A nanobody against a Holdemanella sigma factor domain protein

The target is a Holdemanella protein containing an RNA polymerase sigma factor 70 region 4 type 2 domain.

Target sequence: MIMRIIVLAKLKTTNLIKEVVYINKANRLKEVRPNDALILIKSVGLRKKYEQVLIMRYVYDMSCTEIADALHMEAQTIRNRVCKARKMFDKYVSNL

Starting nanobody: QVQLVESGGGLVQAGGSLRLSCAASGFTDRILKMGWYRQAPGKEREFVAAIISVGGDTYYADSVKGRFTISRDNAKNTVYLQMNSLKPEDTAVYYCAVERARRRYSSEEYVYWGQGTQVTVSS

A model of the two together, with the target as the first chain:
Amino acid sequence: MIMRIIVLAKLKTTNLIKEVVYINKANRLKEVRPNDALILIKSVGLRKKYEQVLIMRYVYDMSCTEIADALHMEAQTIRNRVCKARKMFDKYVSNL
Amino acid sequence: QVQLVESGGGLVQAGGSLRLSCAASGFTDRILKMGWYRQAPGKEREFVAAIISVGGDTYYADSVKGRFTISRDNAKNTVYLQMNSLKPEDTAVYYCAVERARRRYSSEEYVYWGQGTQVTVSS
């Protein structure tokens, strides 16, 4: 259901924005196929460092500790970055 | 199962350049890092360079910074190592490595190695 909406949104940016409103929180990205979650996250246009941690967290299903290890960073820094990235994502989809 | 095919090794004079390639195939979902290690005779395998699949962050050993460049083809699961200003001490077997993001409660292997390609730098 949500996955088919996201697949159709590959075709048009305007339609993608409308369908993203149904995914009103980043936590719901785990409910869609990884490729569709990836497309949705990239459509927001976040800065590279925020887009990166959302993809790792929600497309690769990595914990903040695993992301921190992968990037050679402190876990708390990653937790803070994910938190901020989630707020930016949620704000974007709410204002569509 | 990830399968890795390296190419591009060979013999080159000091100061020269080589470009190594490594193509990953098989189950390549959730590839987290791709990179290169090297092993000279009688020495332990050492890290050379890595690139993070998501975001493209790159990391280099101090001994190769400024001379080697790692890159990735966006359309392929292929990683490249451009080696410039080669020195005799760069002589080694170069191994491609791929790390997949771990699955929770899985015993699957997360790190995969290529067969290696010989790089020989003559003075």

The site is largely helical, with target I55, M56, Y60, M62 and L71 offering nonpolar surface alongside the polar Q52 and H72. Numbering runs sequentially along each chain, not by an antibody scheme. All structures and effects on binding here are computed, not measured.

At the start, the binder's CDR1 loop meets target Y60 through R30, L32 and the backbone of I31. In CDR2, V54 and D57 hydrogen-bond to target Q52, while I52 and Y59 engage target L71.

Round 1 swaps V to I at position 54, and the predicted effect is negative. Either residue makes a backbone hydrogen bond to target Q52 and rests against Q52, I55, M56 and Y60. The unchanged contacts do not explain the loss, though the space may be too snug for an extra carbon.

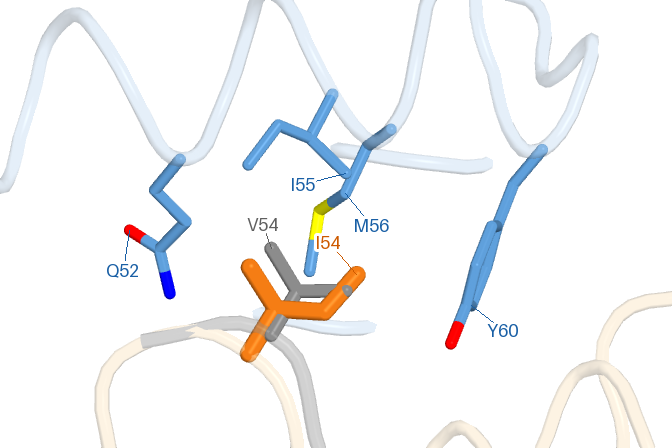
V to I at position 54, with the old side chain gray, the new one orange, and target Q52, I55, M56 and Y60 blue. Dashes in these pictures mark polar contacts in a single prediction; only those that persist from model to model count as bonds in the text.

Round 2, D to H at position 57, has a strongly negative predicted effect. Aspartate hydrogen-bonds to target Q52, whereas the histidine variant cannot be placed reliably on the target. The bulkier ring may be unable to reproduce that bond.

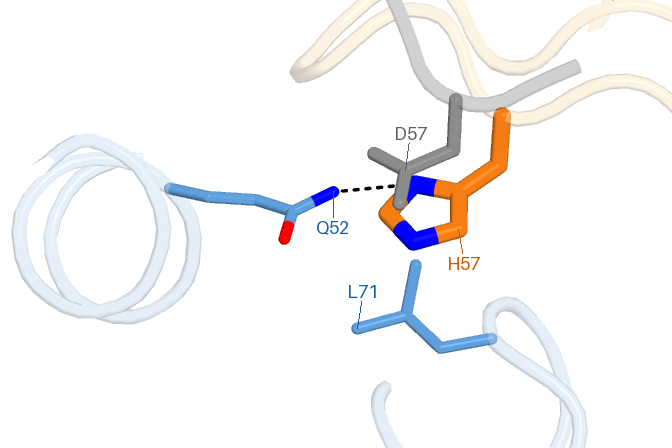
D to H at position 57, with target Q52 and L71.

In round 3, S to V at position 53 gives a positive predicted effect and becomes the baseline. Both residues only graze target Y60, so direct contact does not explain the gain; branched valine may steady CDR2. In this baseline, binder R30 hydrogen-bonds to target N35, and the backbone of binder G55 to target K48.

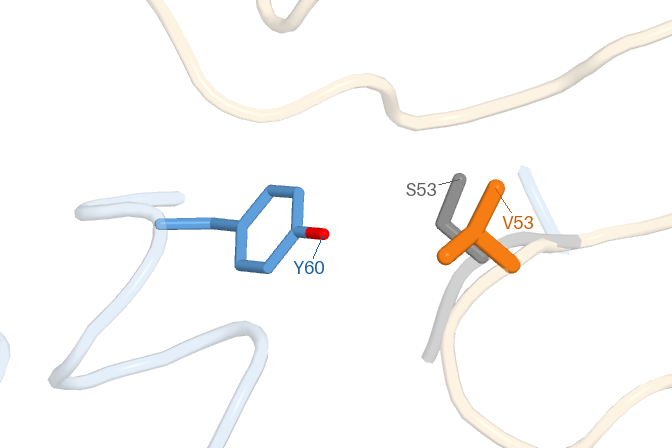
S to V at position 53, beside target Y60.

Round 4 tries R to F at position 30. The predicted effect is about neutral, and the baseline keeps arginine. Phenylalanine loses the bond to target N35, still lies against V59 and Y60, and reaches P34 and L38. Added nonpolar contact seems to offset the lost polar one.

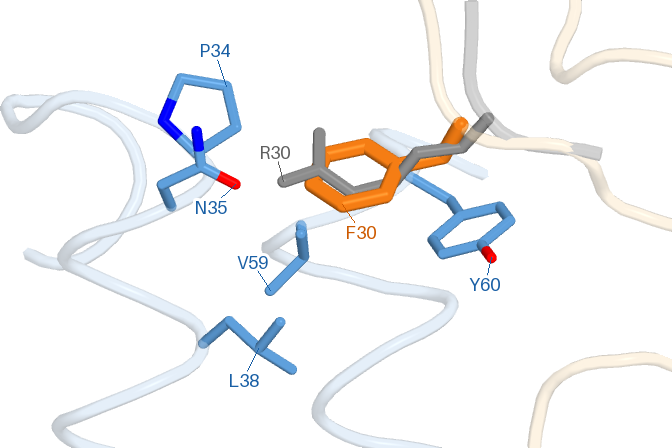
R to F at position 30, with target P34, N35, L38, V59 and Y60.

Round 5 combines R to G at position 30, V to I at 54, E to R at 99 and Y to D at 105. The predicted effect is strongly negative, with no dependable binding arrangement. Glycine removes a side chain that meets target N35, V59 and Y60, and isoleucine is already unfavorable alone. The CDR3 residues E99 and Y105 have no consistent target contact, so their part is unclear.

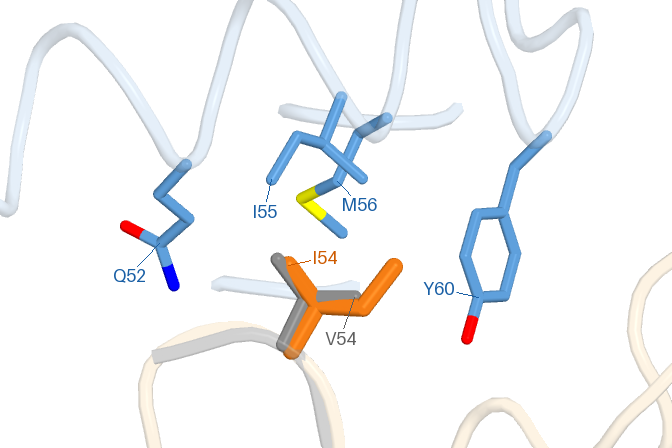
V to I at position 54, overlaid on the earlier design's pose, with target Q52, I55, M56 and Y60.

Round 6 swaps R to L at position 30, L to K at 32, D to L at 57 and Y to H at 59, for a strongly negative predicted effect. The binder's placement becomes uncertain. Lysine brings charge to where binder L32 touches target Y60 and M62, and a leucine side chain at 57 cannot hydrogen-bond to target Q52. Either could contribute, but neither is isolated.

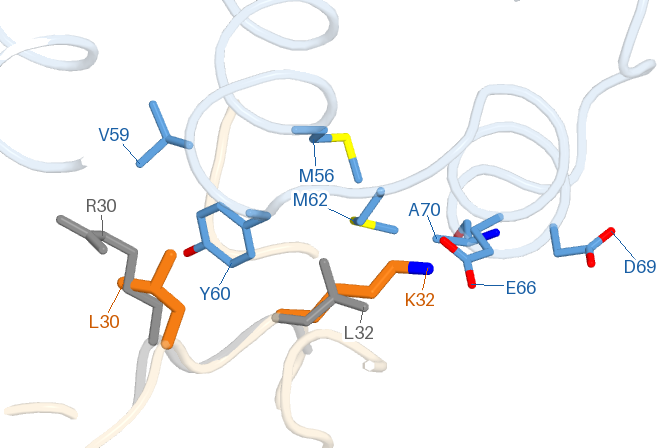
R to L at position 30 and L to K at 32, overlaid on the earlier pose, with target M56, V59, Y60, M62, E66, D69 and A70.

For G to T at position 55, in round 7, the predicted effect is strongly negative. Glycine bonds through its backbone to target K48, while the variant finds no settled position. The loop may need a backbone shape that glycine adopts more easily.

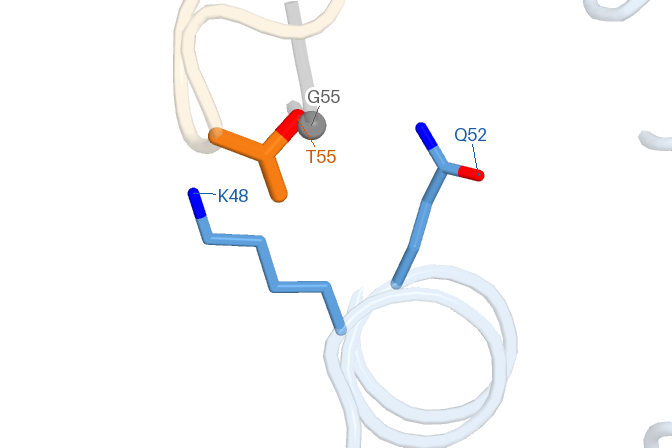
G to T at position 55, near target K48 and Q52.

Round 8 brings R to K at position 30, G to L at 55, Y to V at 59 and R to K at 103. Their predicted effect is strongly negative, and the docking is unreliable. The lysines preserve charge, but the glycine is lost again, as is the tyrosine that bonds to the backbone of target L71 and leans on H72. The blame cannot be divided.

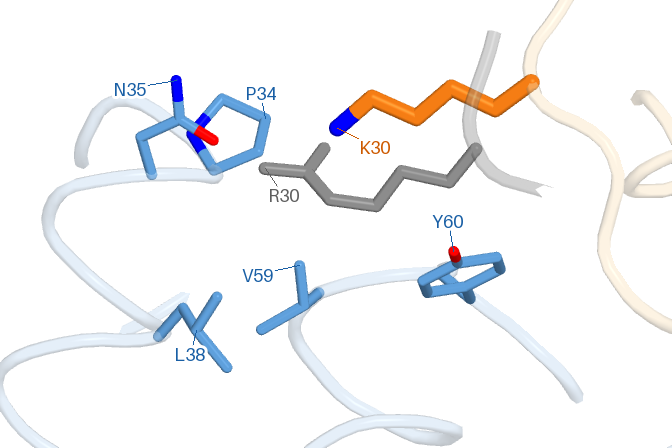
R to K at position 30, with target P34, N35, L38, V59 and Y60.

In round 9, R to V at position 30, V to N at 54, Y to V at 59 and R to Y at 103 have a strongly negative predicted effect. No clear complex emerges. Among several possible causes, polar asparagine seems a poor partner for target I55 and M56, and valine at 59 may fall short of target L71 and H72.

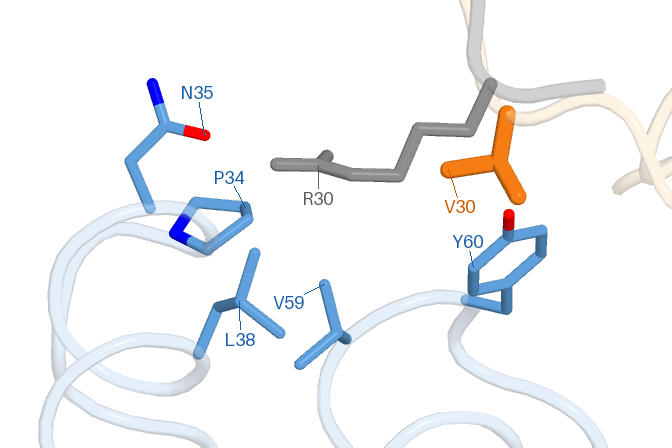
R to V at position 30, overlaid on the earlier pose, with target P34, N35, L38, V59 and Y60.

Round 10 repeats V to I at position 54, now beside binder V53, and the predicted effect is strongly negative. Isoleucine keeps the backbone bond to target Q52 but loses touch with M56. As in round 1, the larger side chain appears to fit less well.

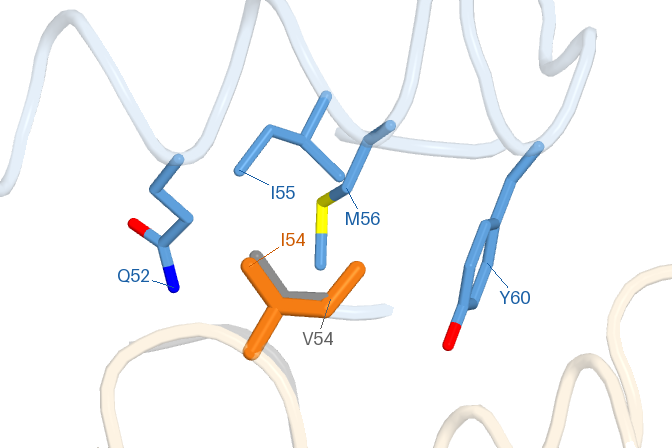
V to I at position 54, with target Q52, I55, M56 and Y60.

Round 11 swaps G to E at position 55, with a strongly negative predicted effect. Glutamate could in principle pair with target K48, the glycine's backbone partner, yet the variant has no trustworthy placement. Neutral threonine fares similarly, which points to crowding or backbone shape more than charge.

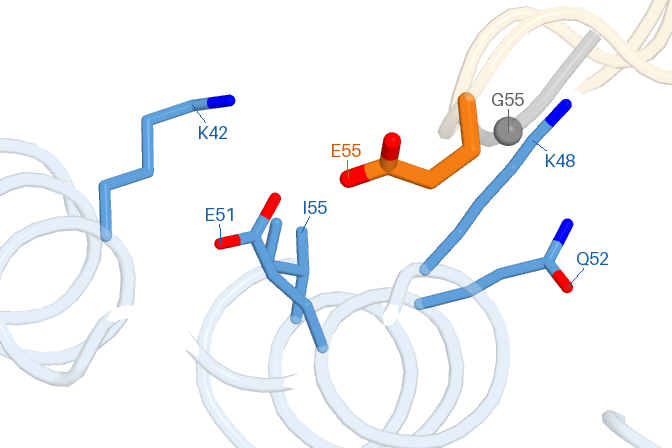
G to E at position 55, with target K42, K48, E51, Q52 and I55.

Round 12 joins V to S at position 53, V to I at 54, and E to R at both 99 and 109. The predicted effect is strongly negative, leaving the complex ill defined. The first swap undoes an earlier gain and the second is unfavorable alone. Neither glutamate has a stable target contact, so the role of the charge reversals is unknown.

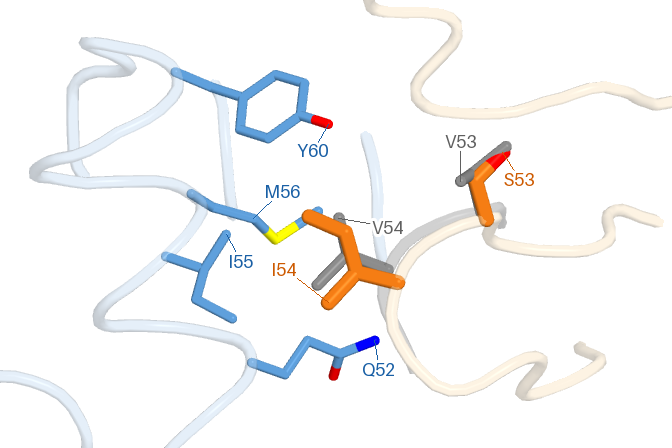
V to I at position 54 and V to S at 53, with target Q52, I55, M56 and Y60.

With L to N at position 32, V to L at 54, G to L at 55 and Y to G at 59, round 13 has a strongly negative predicted effect. The binder cannot be located with confidence, perhaps because its contacts with target K48, M56, Y60, M62 and L71 are all disturbed together.

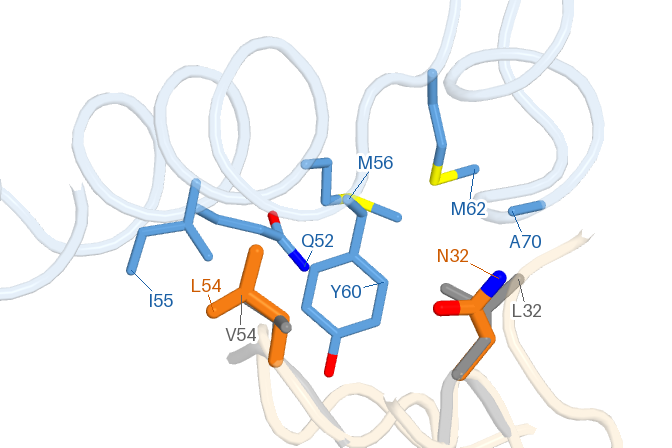
V to L at position 54 and L to N at 32, overlaid on the earlier pose, with target Q52, I55, M56, Y60, M62 and A70.

Round 14 swaps L to P at position 32, K to Y at 33, I to T at 52 and Y to N at 59. Again the predicted effect is strongly negative and the placement doubtful. Binder K33 only brushes target A70 and H72. Proline may distort CDR1, and the smaller polar residues at 52 and 59 may leave target L71 uncovered.

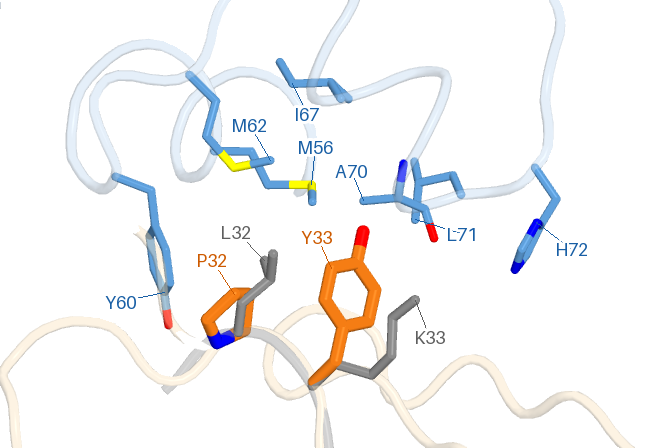
K to Y at position 33 and L to P at 32, overlaid on the earlier pose, with target M56, Y60, M62, I67, A70, L71 and H72.

Round 15 combines R to F at position 30, D to N at 57, Y to F at 59 and E to P at 109. The predicted effect is positive, and all four enter the baseline. Binder F30 trades the bond to target N35 for contact with P34, and N57 preserves the bond to target Q52. Binder F59 gives up the hydrogen bond to target L71, but its ring stays against L71 and H72. Binder P109 makes no steady contact, though elsewhere in CDR3, R103 now settles against target Y60 and D61. No single swap can take the credit, and F30 alone is about neutral.

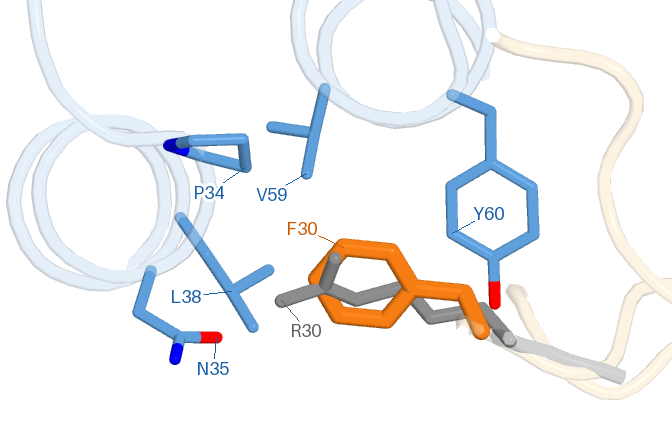
R to F at position 30, with target P34, N35, L38, V59 and Y60.

Round 16 tries F to M at position 30, I to Q at 52, F to Y at 59 and A to I at 101, and the predicted effect is strongly negative. No reliable arrangement remains. Glutamine puts a polar group where isoleucine meets target L71, and enlarging binder A101 may crowd target Y60, though neither cause is tested separately.

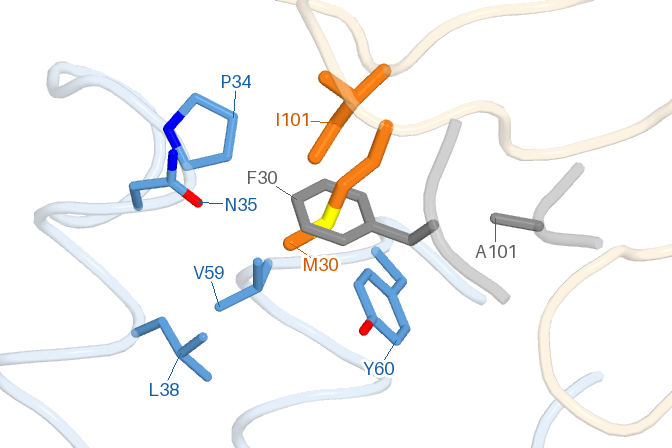
F to M at position 30 and A to I at 101, with target P34, N35, L38, V59 and Y60.

The best design is that of round 15, carrying F30, V53, N57, F59 and P109. Relative to the start, the predicted effect is strongly positive, and the interface is modelled with confidence.

Final nanobody: QVQLVESGGGLVQAGGSLRLSCAASGFTDFILKMGWYRQAPGKEREFVAAIIVVGGNTFYADSVKGRFTISRDNAKNTVYLQMNSLKPEDTAVYYCAVERARRRYSSEPYVYWGQGTQVTVSS

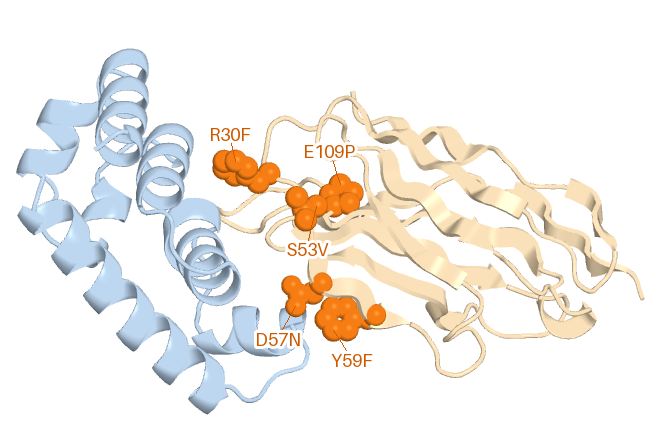
The whole final complex, with the target pale blue, the binder pale orange, and side chains that differ from the start as orange spheres.

The predictions favor a binder that surrounds target Y60, here with F30, L32, V54, A101, R103 and the backbone of I31. In CDR2 they favor valine at 53 and 54, glycine at 55, and a compact hydrogen-bonding side chain, D or N, at 57 facing target Q52. Nonpolar I52 and an aromatic ring at 59 cover target L71, and the ring's hydroxyl appears dispensable. Position 30 accepts either arginine or phenylalanine. Single swaps argue against isoleucine at 54, threonine or glutamate at 55, and histidine at 57. Combined swaps suggest, less firmly, avoiding polar residues at 32, 52 and 54 and small ones at 59.